Target: DUF4258 domain-containing protein from Betaproteobacteria

Target sequence: MSSYKSLSDFEVLQDVRALVRRNRIRFTVHAEERMAERGFDRSQVRDCLSSGFFVERPSLPNRNGVVEYKFNMQAVIDGDTMQVVASLRPDENVVVITVIDSN

Starting binder sequence: MSYFLSDEELANMTIEELVEKGSKIYTPKELLYFLQKWGKVHPEPENQEKLLKVWLEVFKEYRKQQ

Co-folded model of the target and the binder:
């Protein structure tokens, strides 16, 4: 019987930060479009994921046996408040789903 | 009128001191801003974990005012 421990909120945060530092980050086409519309570049999104915090506890949709945490992270970056919507596959990657201008 | 805290002032504060003082003089939005700045000058994992818990609580207050 496999035993899988869910991550604490802090463990999710640490893993996101570590994966971003290791350049294990991907952007969906939708995210790229929203970034262009809202005037955010990849560097600013990386900064948010490196220094921001969750707006609520990450959720674990628990589908098909895949461990994937969904989260929204907010920060002030270059004078603008931004929120990054992303998912974490622990110790694999972070996928940026969209960005929100939260000014 | 909000009081601006410098990086040096934040570096010399505990998170408990920032929350106590900040809750009296800042809106939740302003407090979140200074909590982010506090985190940049207190990178240690122990401090980051404390900050995450405080951030979530303050963010709930911020959301109520939206």
């Amino acid at each position: 019987m496999s035993s899988y421990k869910s991550l604490s909120d802090f463990e999710v945060l640490q893993d996101v930060r570590a994966l971003v530092r290791r350049n294990r980050i991907r952007f969906t086409v939708h995210a790229e479009e929203r970034m262009a519309e809202r005037g955010f570049d990849r560097s600013q999104v990386r900064d948010c994921l490196s220094s921001g915090f969750f707006v609520e506890r990450p959720s674990l949709p628990n589908r098909n046996g895949v461990v994937e945490y969904k989260f929204n992270m907010q920060a002030v970056i270059d004078g603008d408040t931004m929120q990054v919507v992303a998912s974490l596959r622990p110790d694999e990657n972070v996928v940026v789903i969209t960005v929100i201008d939260s000014n | 009128m909000s009081y601006f805290l410098s990086d040096e002032e934040l570096a010399n504060m505990t998170i408990e001191e920032l929350v106590e003082k900040g809750s009296k003089i800042y809106t939740p939005k302003e407090l979140l801003y200074f909590l982010q700045k506090w985190g940049k000058v207190h990178p240690e994992p122990e401090n980051q974990e404390k900050l995450l818990k405080v951030w979530l609580e303050v963010f709930k207050e911020y959301r109520k005012q939206q």

All structures and binding outcomes described here were computed, and none was measured.

## Variant 1: R63Y

R63Y drew attention because it sharply impaired predicted binding. In the binder's fourth helix, R63 had formed a salt bridge with target E56 and a hydrogen bond to the backbone of target V55. Tyrosine, an uncharged and fairly rigid replacement, found no lasting contact. The starting design remained the current lead.

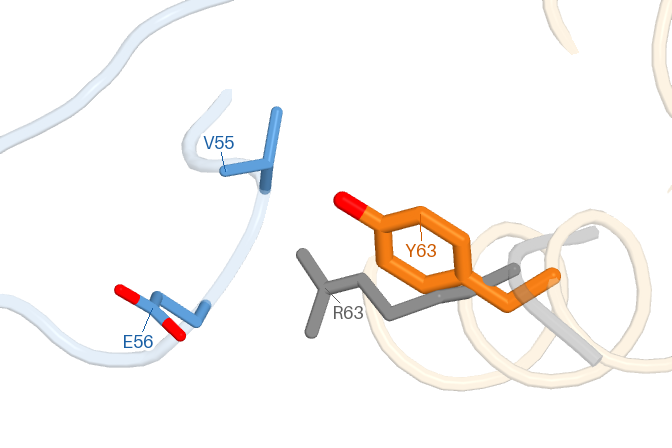
R63Y beside target V55 and E56, with the old side chain in gray, the new one in orange and target residues in blue. Throughout, dashed lines are the polar contacts of just the one model drawn; the text goes by what most predictions agree on, which may be fewer bonds.

## Variant 2: R63S

Introducing R63S left predicted affinity about the same, and the swap was not kept. Serine gave up the same two interactions as tyrosine, so their loss alone could not explain the previous result. Tyrosine's bulk may have been the difficulty, although the contacts did not show this.

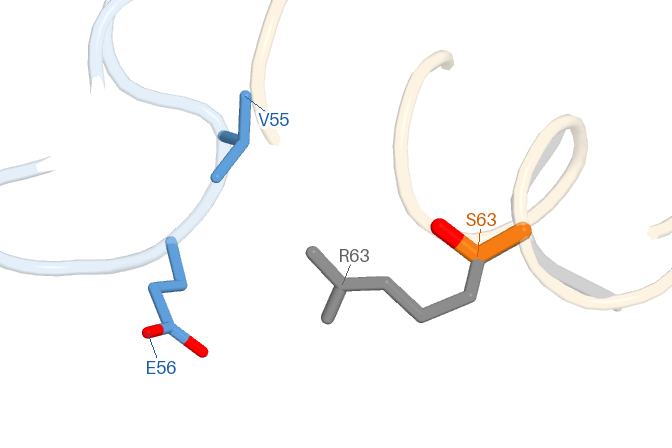
R63S beside target V55 and E56.

## Variant 3: L56M

Following L56M, the target was predicted to be bound better than by the current lead. In helix 4, leucine had rested against target loop residues F54 and E56. Methionine kept both and reached R57, suggesting that a longer, flexible chain followed this loop more closely.

Elsewhere, binder Q36 gained packing against target V76, binder L52 reached target L13, and binder Q48 formed a hydrogen bond with target R17. Binder W55 lost its bond to the target F54 backbone. This variant became the current lead.

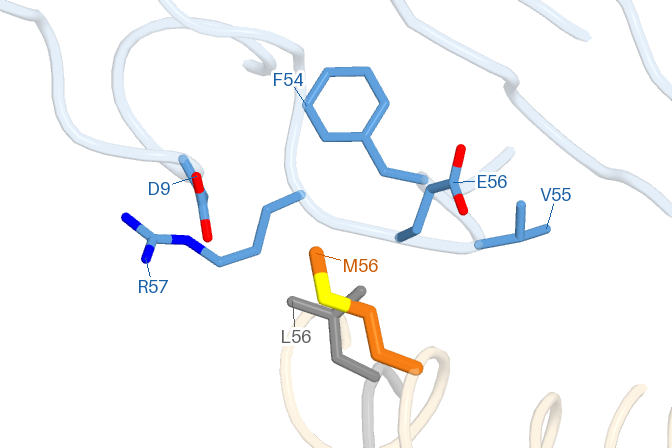
L56M with target D9 and the loop from F54 to R57.

## Variant 4: W55L

When W55L was introduced, predicted binding declined steeply. In the current lead, this helix 4 tryptophan lay against target F53 and Q74 and hydrogen-bonded to Q74. Leucine offers neither a broad ring nor a hydrogen-bond donor in its side chain. The complex could not be placed reliably, leaving the new contacts unknown, and the swap was dropped.

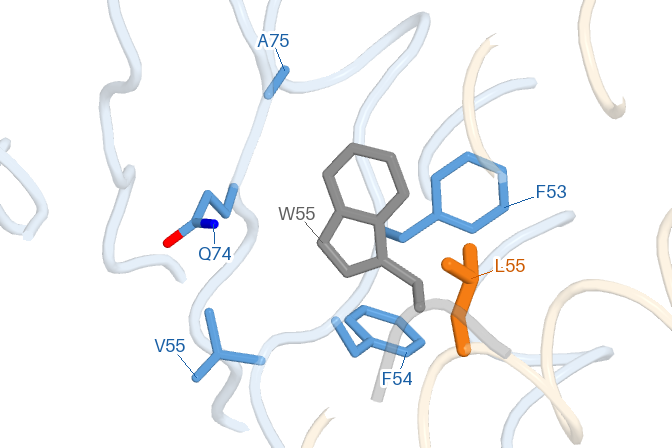
W55L near target F53, F54, V55, Q74 and A75.

## Variant 5: F59L

For F59L, the affinity prediction pointed far downward. One helical turn beyond W55, binder F59 had spanned target V55 in the loop and Q74 in a strand. Leucine touched only V55, so the aromatic ring probably supplied the reach needed to cover both. Phenylalanine stayed.

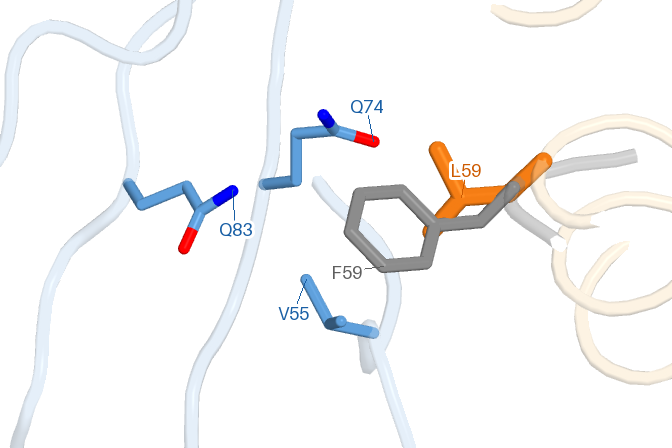
F59L with target V55, Q74 and Q83.

## Variant 6: P45I

After P45I, the modelled binder held the target far more loosely than the current lead did. P45, at the beginning of helix 4, had sat against target F10, whereas isoleucine made no stable contact. The binder shifted position, and the hydrogen bonds from its Q48 and W55 to target R17 and Q74 disappeared. The branched side chain may have fitted poorly here, and it was not kept.

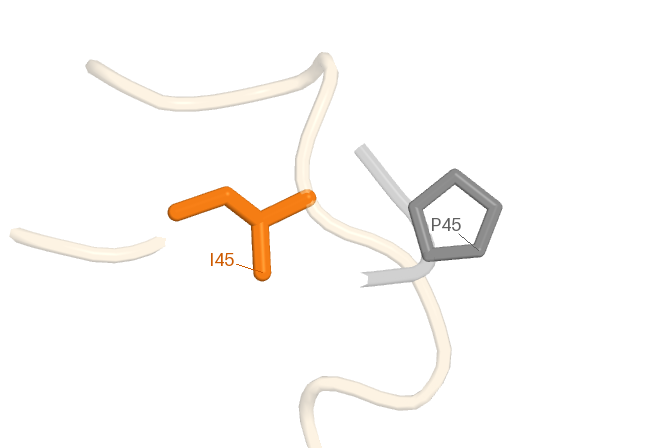
P45I with the old binder laid onto the new pose, where no target residue is close enough to be drawn.

## Variant 7: Q36R

Q36R was of interest because it hardly moved predicted binding. In the binder's third helix, Q36 had touched target A75 and V76 and hydrogen-bonded to the V76 backbone. Arginine kept that bond but traded the packing for a salt bridge with target D47, plus packing and a hydrogen bond at target S51.

Binder K29 and M56 also gained contact with target V76 and V55, respectively. Added polar contacts need not help, partly because the groups involved must shed water. The current lead stood.

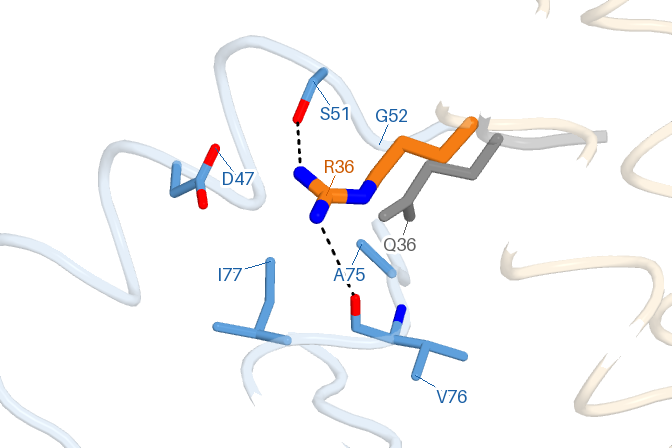
Q36R with target D47, S51, A75 and V76.

## Variant 8: L52F

Introducing L52F greatly lowered predicted affinity. From helix 4, binder L52 had nestled among target D9, F10, L13, F53 and F54, and phenylalanine touched the same residues.

The differences lay elsewhere. Binder Q36 and K40 gained contact with target S51, but binder P45 left target F10, and the hydrogen bonds to target R17 and Q74 were lost. The rigid ring probably needed more room than this largely hydrophobic site offered, disturbing the surrounding fit. The swap was discarded.

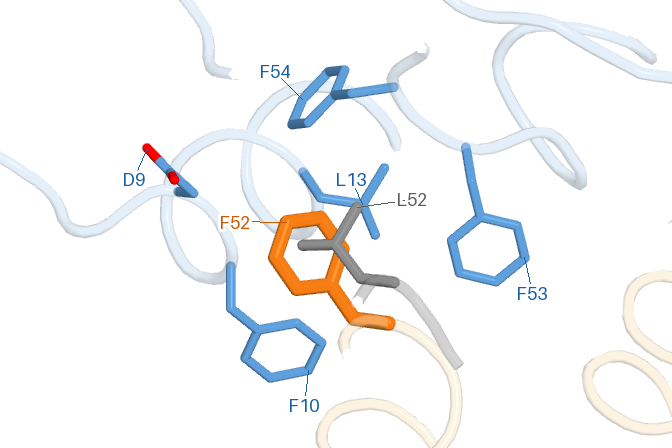
L52F among target D9, F10, L13, F53 and F54.

## Variant 9: Y62W

Following Y62W, the target was expected to be bound about as well as by the current lead. Near the end of helix 4, Y62 had leaned on target T81 and hydrogen-bonded to T81 and S102, including the S102 backbone. Tryptophan retained only the T81 packing. Either those bonds added little or the larger ring compensated. The swap was not adopted.

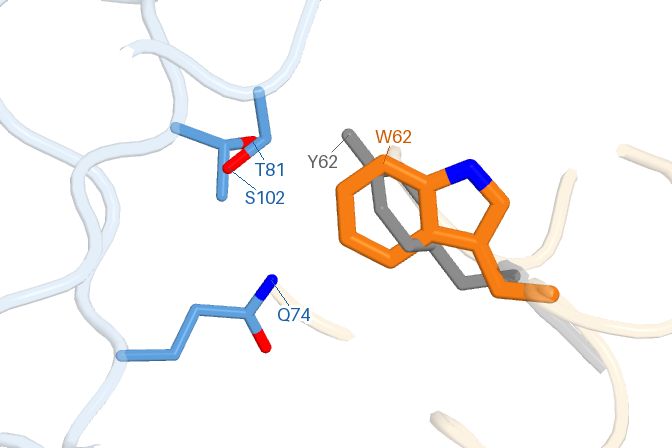
Y62W near target Q74, T81 and S102.

## Variant 10: L52M

When L52M was introduced, predicted binding improved. Like leucine and phenylalanine, methionine touched target D9, F10, L13, F53 and F54, so the identity of its neighbors did not explain the gain. Its unbranched, flexible chain plausibly adapted better to the space between them.

Binder M56 also picked up target V55, while binder Q36 lost target A75. This variant, carrying both methionines, became the current lead.

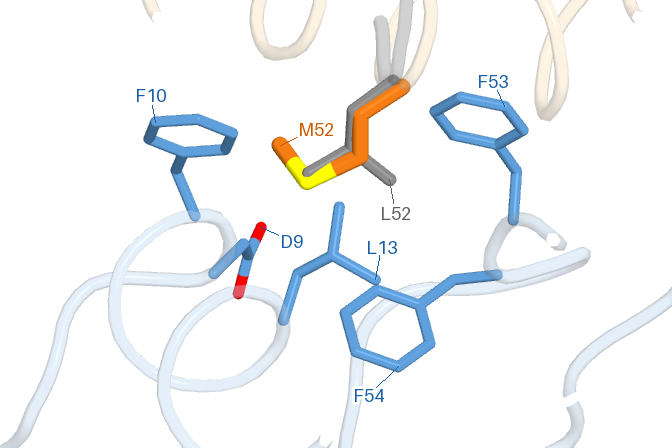
L52M among target D9, F10, L13, F53 and F54.

## Variant 11: W55Y

For W55Y, the affinity prediction was essentially flat. Tyrosine kept the contact with target F53 and the hydrogen bond to target Q74, though it no longer pressed against Q74. An aromatic ring bearing a polar group seemed sufficient here.

Binder Q36 regained target A75, while binder M52 lost target F53. Binder K29, in helix 3, lost its salt bridge with target D80 and its hydrogen bond to the target G79 backbone. Tryptophan was retained.

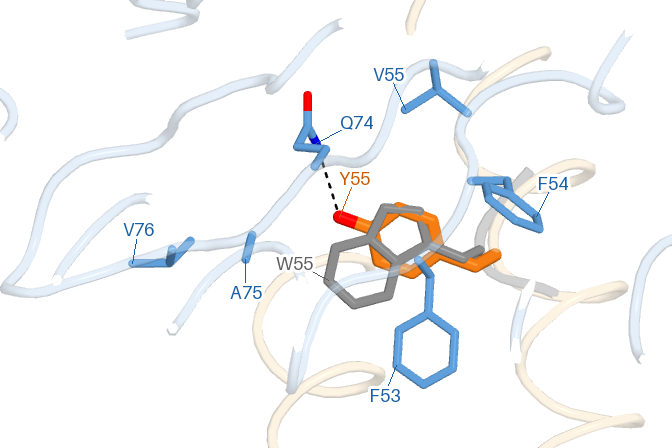
W55Y near target F53, V55, Q74 and V76.

## Variant 12: P45I

After P45I, now tried with both methionines present, the binder was predicted to grip more loosely than the current lead. This time isoleucine preserved proline's contact with target F10, but binder M56 lost target F54. The penalty was milder than before, yet again suggested that touching F10 with a bulky, branched residue made an awkward fit. Proline stayed.

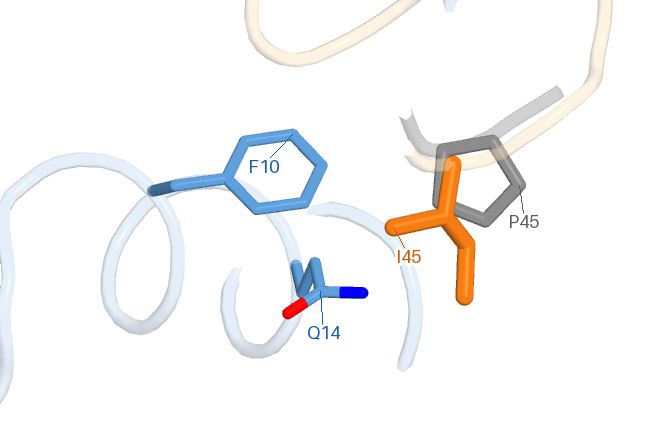
P45I beside target F10 and Q14.

## Variant 13: Q36L

Q36L merited a look because it severely impaired predicted binding. Leucine touched target F53 and A75 as well as V76, but its side chain could not hydrogen-bond to the V76 backbone. Binder K29 also lost its links to target G79 and D80, and binder W55 lost its bond to target Q74.

Glutamine and arginine had both bonded to the V76 backbone, suggesting that this interaction mattered more than extra hydrophobic contact. The swap was dropped.

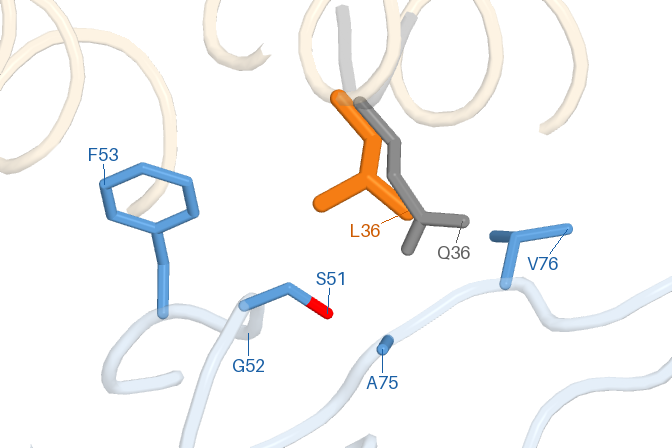
Q36L with target F53, A75 and V76.

## Variant 14: Q36R

Introducing Q36R into the lead with both methionines again kept predicted affinity about level. Arginine preserved the bond to the target V76 backbone and traded V76 packing for the same interactions with target D47 and S51 as before.

Binder K29 gained target V76 but lost its salt bridge to D80, and binder Q48 lost its bond to target R17. Gains and losses may have cancelled, and glutamine stayed.

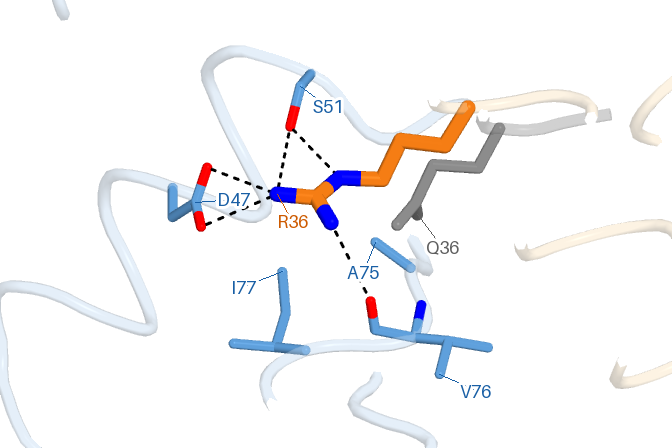
Q36R with target D47, S51, A75 and V76.

## Variant 15: E49D

Following E49D, the target was predicted to be held as well as by the current lead. Both acidic residues touched target F10 from helix 4, so shortening the side chain by one carbon apparently cost little. The swap was not carried forward.

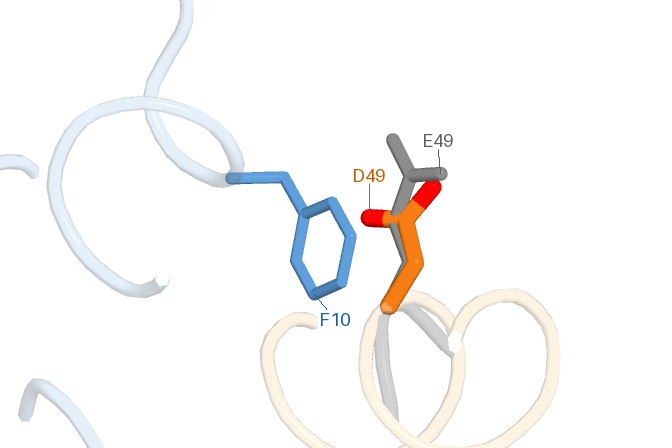
E49D beside target F10.

## Variant 16: P45A

When P45A was introduced, predicted binding held steady. Alanine maintained contact with target F10, although binder K29 lost its bond to the target G79 backbone. Alongside the isoleucine results, this suggested that the position needed a compact side chain more than it needed proline's ring. The current lead was unchanged.

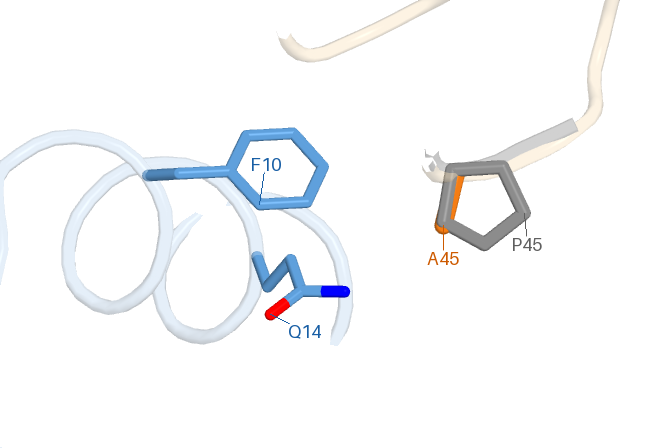
P45A beside target F10 and Q14.

## Variant 17: W55L

For W55L, retried with both methionines, the affinity prediction again fell sharply. Leucine touched target F53 but lost both the packing and the hydrogen bond at target Q74. Binder Q36 regained target A75, but binder K29, Q48 and M56 lost their respective links to target D80, R17 and V55.

Since tyrosine had been tolerated, the likely shortfall was the ring, its polar group or both. The swap was rejected.

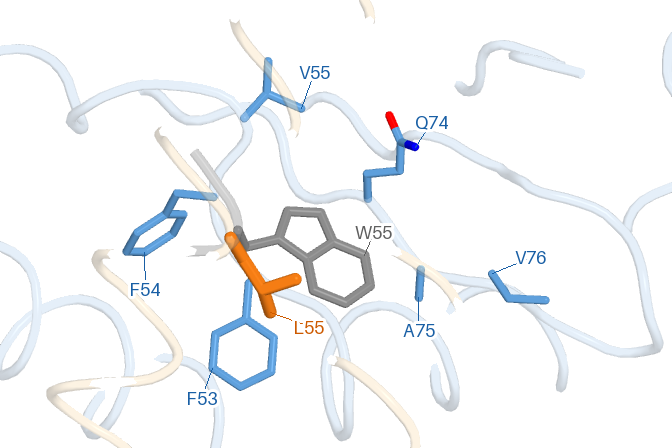
W55L near target F53, V55, Q74 and V76.

## The resulting design

The best design was variant 10, carrying L52M/L56M. It was predicted to bind far better than the starting design, with a confidently modelled interface.

Final binder sequence: MSYFLSDEELANMTIEELVEKGSKIYTPKELLYFLQKWGKVHPEPENQEKLMKVWMEVFKEYRKQQ

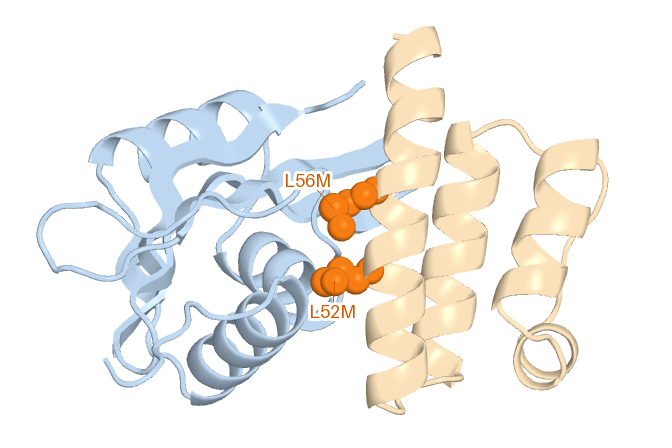
The whole final complex, with the target in pale blue, the binder in pale orange and the side chains that differ from the start as orange spheres.

## What the target wanted

The predictions favored an interface carried mainly by binder helix 4. Flexible methionines suited position 52, among target F10, L13, F53 and F54, and position 56, along the target loop from F54 to R57. Position 55 did best with tryptophan or tyrosine, covering target F53 and hydrogen-bonding to Q74, while phenylalanine at 59 spanned target V55 and Q74. Compact proline or alanine suited position 45 beside target F10. In helix 3, position 36 called for a hydrogen-bond donor to the target V76 backbone, either glutamine or arginine.

There was more latitude in the models at binder positions 49, 62 and 63, which tolerated aspartate, tryptophan and serine, respectively. The predictions argued against leucine at 36, 55 or 59, isoleucine at 45, phenylalanine at 52 and tyrosine at 63.